# Mutating a Nanobody Against a Bacterial Nitroreductase Domain Protein

The target, a bacterial nitroreductase domain-containing protein: MTRLTDVLKRRRSIYALNRQLPVSEDEVLDLIKEATELVPDAFNMKSQRVIVVLGDKQDTLWDGIYDAFGGKVARAKIDSFKAAYGTILYFIDDNTVKALQTKFPRYADNFPVWAQQANGMLQINIWAGLAELGVGANIQHYNPVIDPLVKDMFQVPDGYRLIAQMPFGGVESEREPKEKEDISARVTVAR

The starting binder, a nanobody (VHH) of 122 residues: QVQLQESGGGLVQPGGSLTLSCAASGYTERILLMGWFRQAPGKENEGVAAILLKVDFTTYADSVKGRFTISRDNAKDTVYLRMNSLKPEDTAIYYCASFLYDRRSGKGYRYWGQGTQVTVSS

The predicted pose of the binder on its target:
Amino acid sequence: MTRLTDVLKRRRSIYALNRQLPVSEDEVLDLIKEATELVPDAFNMKSQRVIVVLGDKQDTLWDGIYDAFGGKVARAKIDSFKAAYGTILYFIDDNTVKALQTKFPRYADNFPVWAQQANGMLQINIWAGLAELGVGANIQHYNPVIDPLVKDMFQVPDGYRLIAQMPFGGVESEREPKEKEDISARVTVAR
Amino acid sequence: QVQLQESGGGLVQPGGSLTLSCAASGYTERILLMGWFRQAPGKENEGVAAILLKVDFTTYADSVKGRFTISRDNAKDTVYLRMNSLKPEDTAIYYCASFLYDRRSGKGYRYWGQGTQVTVSS
């Protein structure tokens, strides 16, 4: 049985990605679906939405992102993400958030924050799951510049707000192990 | 199938101004964005500015921000690049480009104009 901490040690930001997955595409998709179902959201809000971009649409996405930035982002950097097997697009459904704000007005200011926290929990669980499968990934934030492009390309429903982009693929080169941190400055035990 | 026609290039003194235009024709209803790229002698093609047509959102390369303005004609499929405070480093062939996405095939298409020369010299 693989320990969670062993998986988290393997999970790194991998930028040298290719299109040779070490597992089947279906295994990756099943992981993404399962994680999206299982990762909690406050008040069972279910505010998280995911689009998995594959195949020709992977190429088109990153070419479009490059063009949308009008020369602000380096070609080589964008091409490194384009070279990945696919890209996971992470969203929050703001209509769901608003519905909860109306239903529980006492917590109206909390739901947007809790939805963001749930998105981070989803990202790390998918990322760790990919690492367990031997699939590399990294996180990008080309939003909000790309939001209109992404909405048009994938017919993203109104109310979905783009949070992050996770290119993923086969690992072209492994990362050097991290040096161990003295964590006592960041973790305090109170008794 | 999209055809792009640039105009407005020429020779100008440092500090001067030019406005480039690009008229799109053909299958233009699916164009998501239009932009300008340039290629100086001995250099790679680089993006200069872009406009996302549905929302009129504009982006610029850091080297031209504050000096160049991309805009569009509301009634036509035409975009403009107003270039102010021109420097010798802006000397290049400027290409209009459009990015079009075909939802049916899932493919993106980039169409290029023929290019127009901009020369900035004293």

The site on the target includes helical residues from Asp56 to Phe69, the loop from Gly70 to Lys72, nearby Arg75, and a second, mostly helical stretch from Val145 to Gln155. The nanobody meets it with its three complementarity-determining regions (CDRs) and part of its framework. Both chains are numbered sequentially, with no antibody numbering scheme.

Every structure here, and every verdict on whether a mutation strengthens, weakens or preserves binding, is computed rather than measured. Each trial makes one mutation in the current lead, the best design up to that point, and is compared with it.

## CDR1 and CDR2 near Val145 and Asp152

Trial 1, Arg30→Leu in CDR1, is predicted to be neutral. Neither side chain keeps a steady contact with the target, which probably explains why the charge can be removed without consequence. Elsewhere, binder Tyr101 gains a hydrogen bond to the backbone of target Met153, but the starting design remains the current lead.

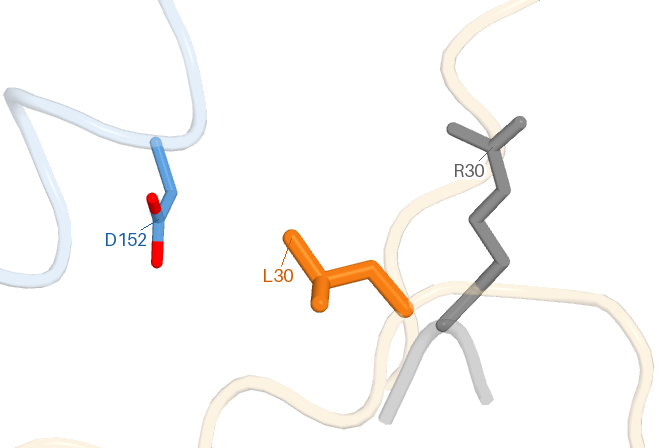
Arg30→Leu near target Asp152, with the old side chain in gray, the new one in orange and target residues in blue. Here and below, any dashes link polar atoms that lie close in one sampled model; the text counts only contacts that most of the models share.

Trial 2 makes Phe57→Leu in CDR2, and predicted binding is stronger. Both residues rest against target Val145, so the contacts alone do not explain the gain. A smaller, more flexible side chain may be easier to accommodate here than an aromatic ring. This variant becomes the current lead.

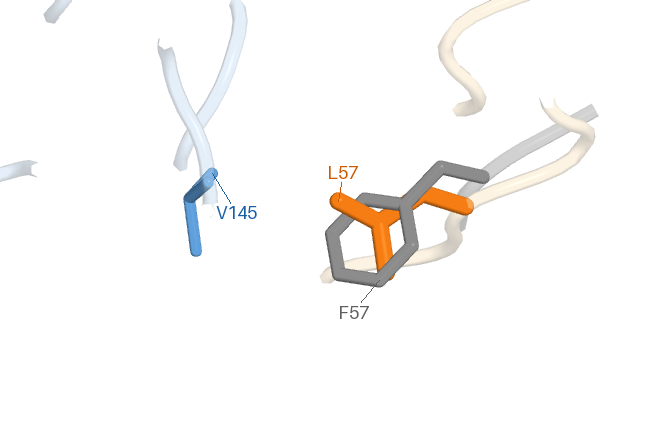
Phe57→Leu beside target Val145.

In trial 3, Leu52→Ile in CDR2 leaves predicted binding about the same. Leucine touches target Ala68 and Pro148, whereas isoleucine, which branches closer to the backbone, touches Val145 and Pro148. The salt bridge from binder Lys54 to target Asp152 disappears, as do the packing of binder Thr59 against Ala68 and of binder Phe99 against Asp63. Even so, either aliphatic shape appears to suit this nonpolar patch. Leu52 stays.

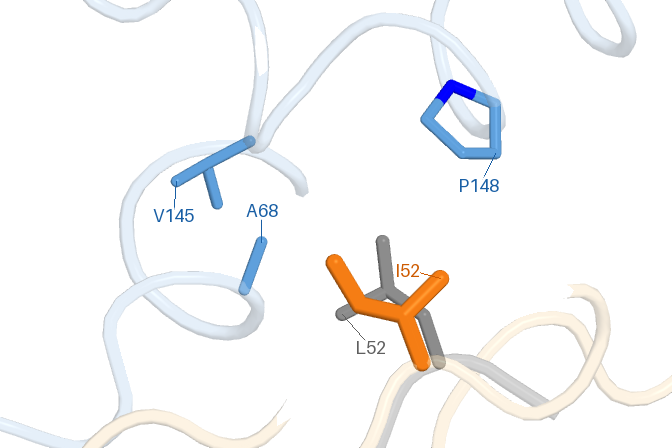
Leu52→Ile with target Ala68, Val145 and Pro148.

## The helix from Thr60 to Ala68 and its surroundings

Trial 4, Gly108→Ala in CDR3, is predicted to be deleterious. The glycine backbone forms a hydrogen bond with target Thr60, and alanine replaces that bond with simple packing. Binder Phe37 also loses touch with target Tyr66. Even a methyl group may keep the loop from approaching the helix closely enough to make the bond, and the mutation is dropped.

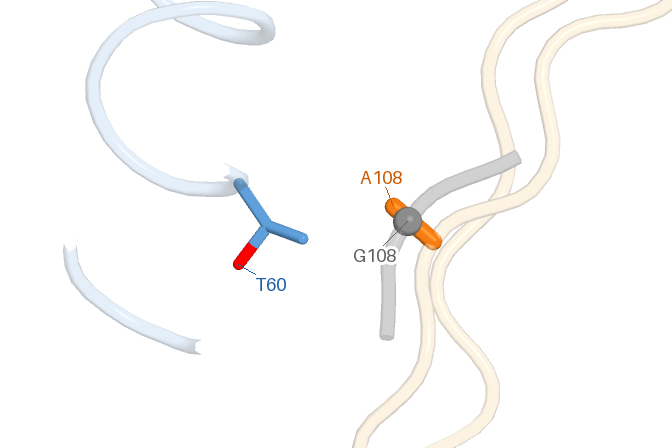
Gly108→Ala beside target Thr60.

Trial 5 changes the same residue, Gly108→Glu, and the predicted effect is strongly negative. The model no longer places the nanobody reliably, so no new contacts can be described. Glutamate would bring both bulk and negative charge to a helix that already carries target Asp63. Together, the alanine and glutamate results suggest that there is little room for a side chain, and Gly108 is retained.

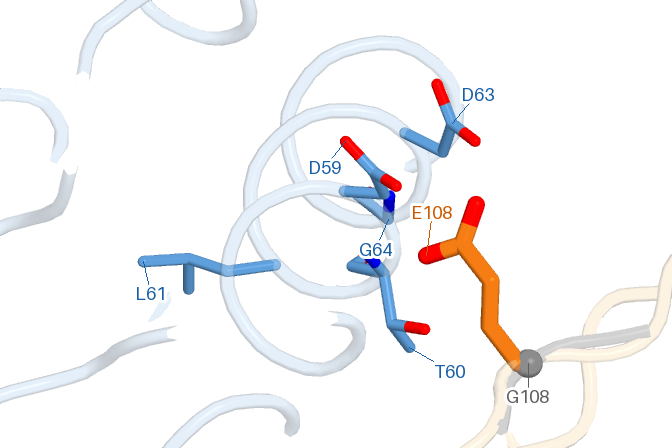
Gly108→Glu, overlaid on the earlier design's pose, with target Asp59, Thr60, Leu61, Asp63 and Gly64.

Leu33→Ile in CDR1, the mutation in trial 6, is predicted to be beneficial. Both isomers lie against target Asp67 and Ala68, but their neighbors shift: binder Phe99 now reaches Asp67, while binder Leu32 loses contact with target Leu149. The β-branched side chain may fit the helix surface better or help to position Phe99. Ile33 joins Leu57 in the current lead.

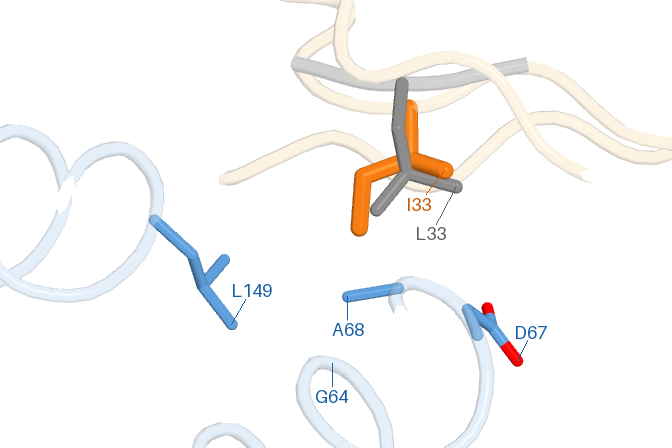
Leu33→Ile with target Gly64, Asp67, Ala68 and Leu149.

For trial 7, Asp56→Gly in the binder's CDR2, the predicted effect is negligible. Neither residue makes a lasting contact with the target, so the carboxylate seems to contribute little to the interface. The current lead keeps its aspartate.

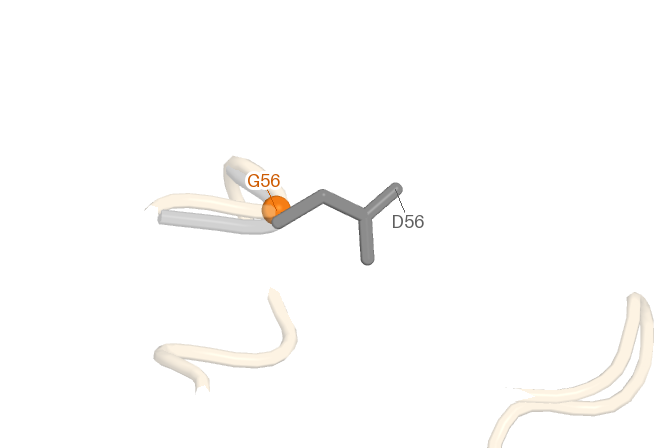
Asp56→Gly in the binder, with no target residue close enough to be drawn.

Trial 8 introduces Phe99→Arg in CDR3, and predicted binding is much weaker. In the current lead, the ring covers target Thr60, Asp63, Gly64, Asp67 and Leu149, while the arginine variant yields no trustworthy pose. Nearby aspartates might seem to invite a positive charge. However, a glycine in a helix leaves a flat patch that suits an aromatic ring, and a charged group is costly to bury there, which may account for the loss. Phe99 is kept.

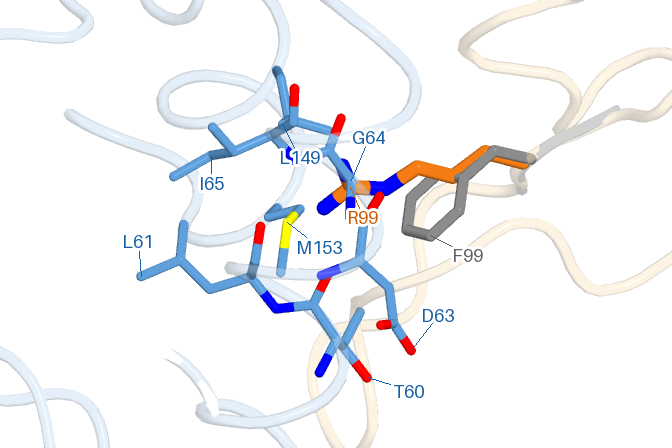
Phe99→Arg, superimposed on the earlier design's pose, with target Thr60, Leu61, Asp63, Gly64, Ile65, Leu149 and Met153.

## Asp152, the Gly70 loop and the rim of the site

In trial 9, Leu32→Phe in CDR1 has a positive predicted effect. Leucine reaches only target Asp152, whereas the larger ring also extends over Pro148 and Leu149. Binder Tyr101 now lies against Asp152 and forms hydrogen bonds with it and with the Met153 backbone. In addition, binder Arg110 is no longer close to the like charge of target Arg75. The ring plausibly fills nonpolar space that leucine leaves open and steadies the neighboring polar contacts. The current lead now carries Phe32, Ile33 and Leu57.

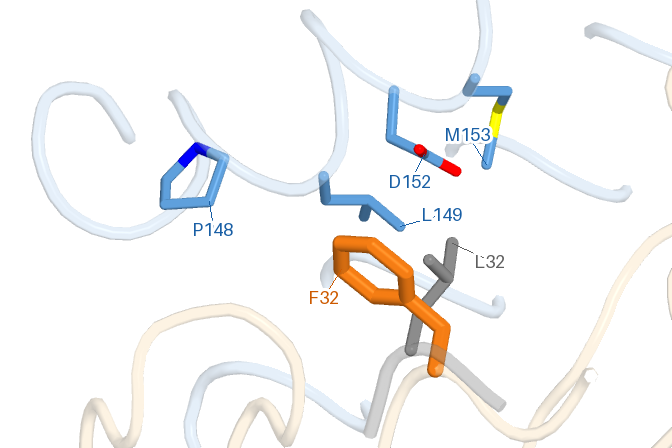
Leu32→Phe with target Pro148, Leu149, Asp152 and Met153.

Trial 10, Thr59→Tyr in CDR2, is predicted to be strongly deleterious. Threonine nestles against target Ala68 and Phe69 and forms hydrogen bonds with the backbone of Ala68 and Gly70, where the helix gives way to a loop. With tyrosine, the arrangement of the complex becomes uncertain. Tyrosine also has a hydroxyl, but carries it at the far end of a ring that is probably too large for this spot. Thr59 remains.

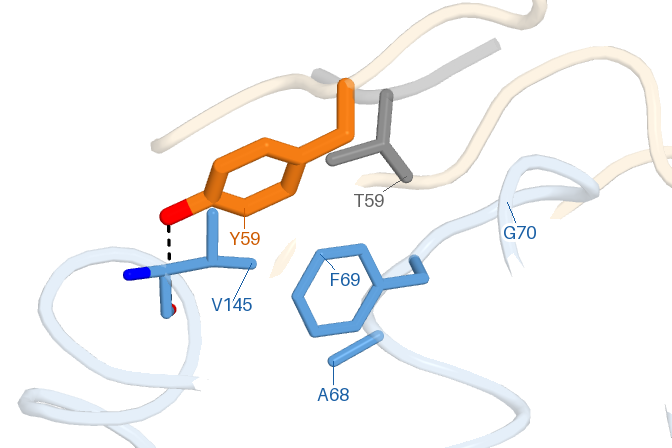
Thr59→Tyr with target Ala68, Phe69, Gly70 and Val145.

With Lys107→His in CDR3, trial 11 gives much weaker predicted binding. Both residues touch target Asp56, but histidine is shorter and mostly uncharged, so it may complement that acidic surface less well. The visible changes lie elsewhere: binder Tyr101 loses its packing and hydrogen bond with target Asp152, binder Leu52 leaves Pro148, and binder Arg110 moves near Arg75. This suggests a shift of the whole interface, and the mutation is discarded.

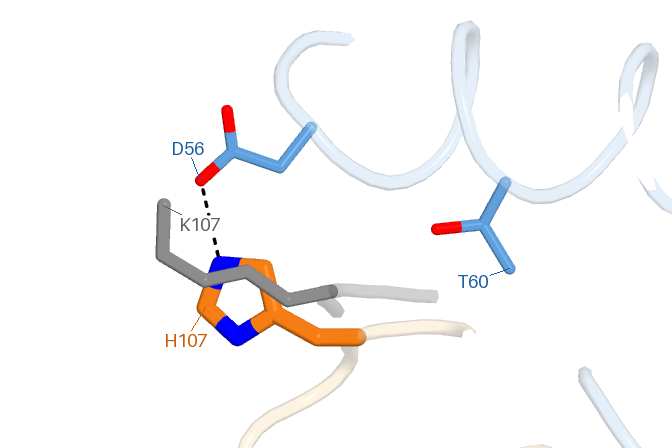
Lys107→His with target Asp56 and Thr60.

Trial 12, Leu57→Ser in CDR2, is predicted to be neutral. Serine gives up the contact with target Val145, binder Thr59 no longer rests against Ala68, and binder Arg110 again approaches Arg75. The Val145 contact therefore seems to be worth little, and the gain in trial 2 may owe more to removing phenylalanine than to adding leucine. The current lead keeps Leu57.

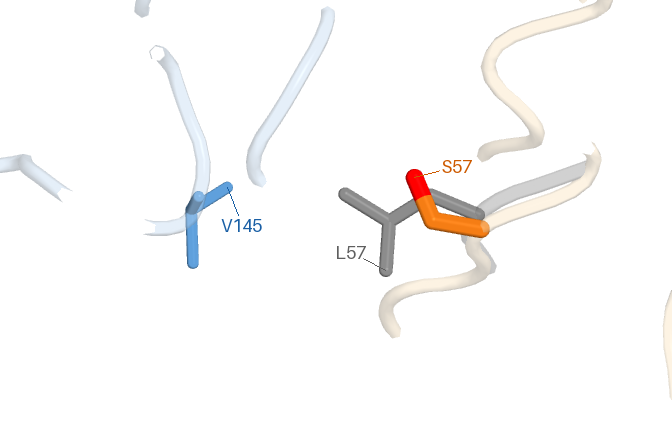
Leu57→Ser beside target Val145.

The predicted effect of Lys54→Arg in CDR2, tested in trial 13, is negative. Either residue forms a salt bridge with target Asp152. With arginine, however, binder Tyr101 loses its packing and hydrogen bond with that aspartate, and binder Gly106 loses a backbone hydrogen bond to target Thr60. The broad guanidinium group may crowd an aspartate that several binder residues share. Lys54 is retained.

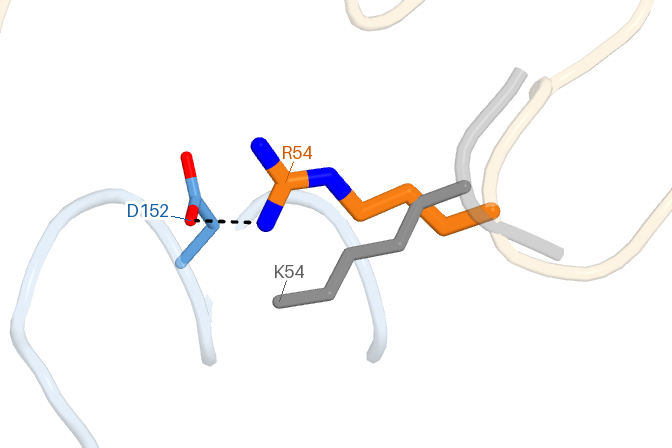
Lys54→Arg beside target Asp152.

## Along the helical face from Lys57 to Ala68

Trial 14 makes Arg110→Phe in CDR3, which is predicted to be highly deleterious. Arginine forms a salt bridge with target Asp67, and the phenylalanine variant cannot be positioned with confidence. A nonpolar ring offers the carboxylate neither charge nor hydrogen bonds. The bridge appears to matter more than any repulsion from target Arg75, and Arg110 stays.

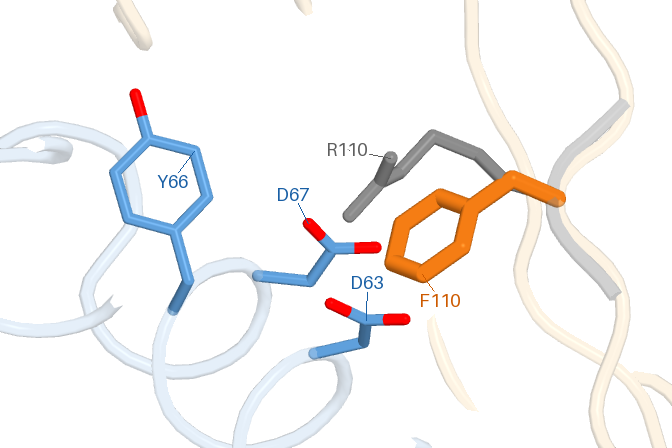
Arg110→Phe, placed on the earlier design's pose, with target Asp63, Tyr66 and Asp67.

In trial 15, Ile33→Leu restores the original CDR1 residue, and predicted binding is far weaker. Leucine still touches target Asp67 and Ala68. However, binder Phe99 loses Asp67, binder Tyr101 loses its interactions with Asp152, and binder Arg110 draws near Arg75. The penalty is larger than the gain in trial 6, which hints that the shape of residue 33 matters more once Phe32 sits beside it. Ile33 is kept.

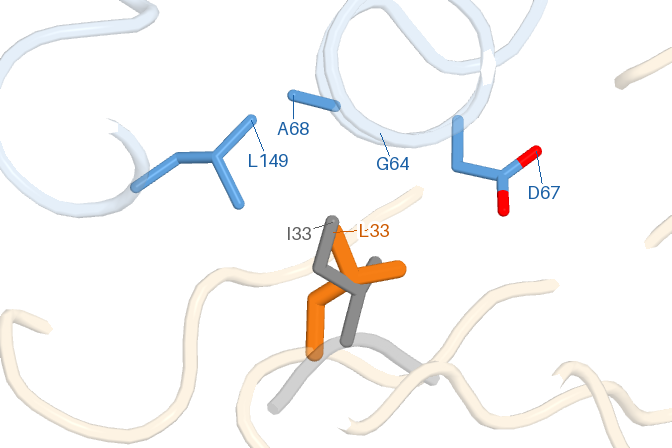
Ile33→Leu with target Gly64, Asp67, Ala68 and Leu149.

Gly106→Lys in CDR3, trial 16, has a large negative predicted effect. The backbone hydrogen bond to target Thr60 is lost, and the new side chain only grazes target Lys57, another positive residue. Binder Phe32 also separates from Pro148, binder Thr59 stops packing against Ala68, and the salt bridge from binder Asp62 to target Lys72 breaks. The loop may need the small size or backbone freedom of glycine, which is retained.

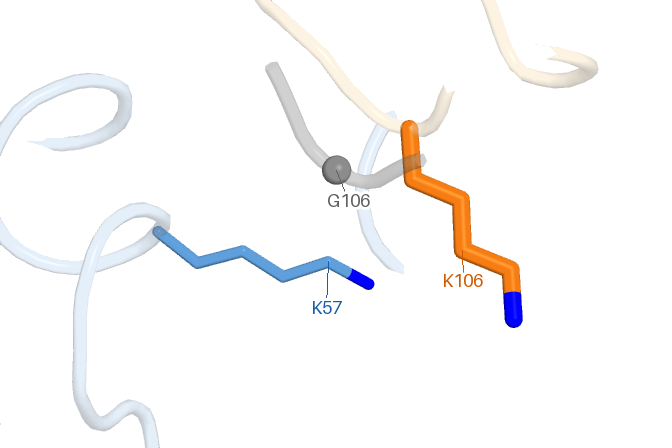
Gly106→Lys near target Lys57, with the old binder overlaid on the new pose.

Trial 17, Leu52→Glu in CDR2, is predicted to weaken binding greatly. Leucine sits against target Ala68 and Pro148, while glutamate merely brushes these residues, Val145 and Leu149. Binder Thr59 gains a hydrogen bond to the backbone of target Phe69, and binder Arg110 moves close to Arg75. Since isoleucine is tolerated here, the likely problem is a carboxylate in nonpolar surroundings with no charged partner. Leu52 remains.

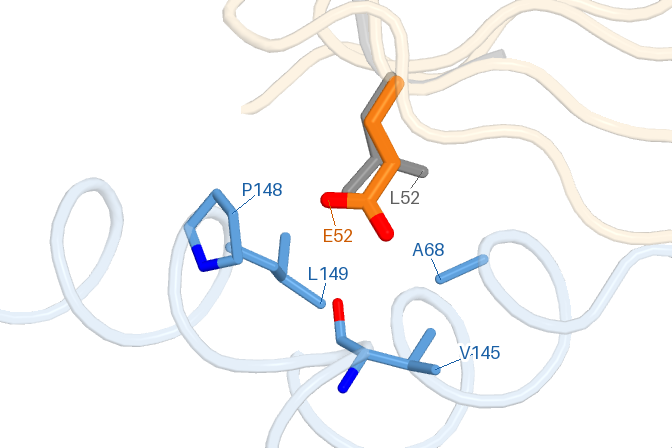
Leu52→Glu with target Ala68, Val145, Pro148 and Leu149.

## The interface as a whole

The best design overall is the one from trial 9, which combines Phe57→Leu, Leu33→Ile and Leu32→Phe. Its predicted binding is much stronger than that of the starting nanobody, and its interface is modelled with confidence.

Its sequence is: QVQLQESGGGLVQPGGSLTLSCAASGYTERIFIMGWFRQAPGKENEGVAAILLKVDLTTYADSVKGRFTISRDNAKDTVYLRMNSLKPEDTAIYYCASFLYDRRSGKGYRYWGQGTQVTVSS

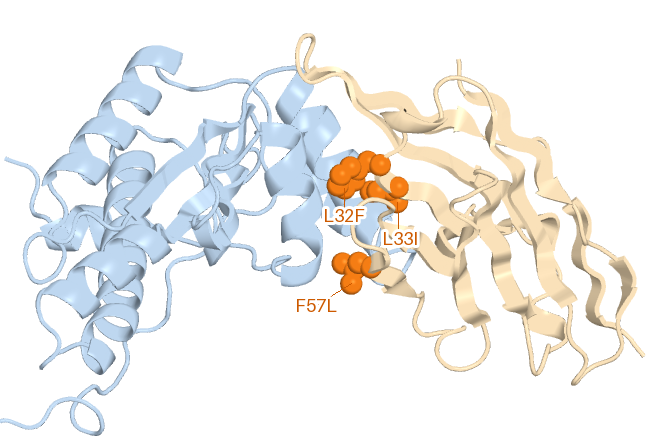
The final complex, with the target in pale blue, the binder in pale orange and the side chains that differ from the start as orange spheres.

The predictions favor a well-fitted nonpolar center. Binder Phe99 covers the helix around target Gly64, Phe32 spans target Pro148 and Leu149, and β-branched Ile33 rests against target Asp67 and Ala68. Binder position 52 takes an aliphatic residue, either leucine or isoleucine.

Around this center, the predictions favor specific polar partners. Target Asp67 pairs with binder Arg110, and target Asp152 with binder Lys54, Tyr101 and Arg103, the last two untested by mutation. Lysine is preferred to histidine at binder position 107, beside target Asp56. Where the chains approach closely, small residues are favored: binder Gly106 and Gly108 against target Thr60, and binder Thr59 at the start of the Gly70 loop. Framework residues Val48, Ala49 and Ala61, also untested, hold that loop through backbone hydrogen bonds.

Binder positions 30 and 56 tolerate the changes tried, and position 57 accepts leucine or serine, with phenylalanine less favored. The changes to avoid, by these predictions, are charge in the nonpolar center, added bulk at the close approaches, and loss of the partner for Asp67. Conservative swaps also call for care, because leucine at 33 and arginine at 54 keep their own contacts yet disturb those of their neighbors.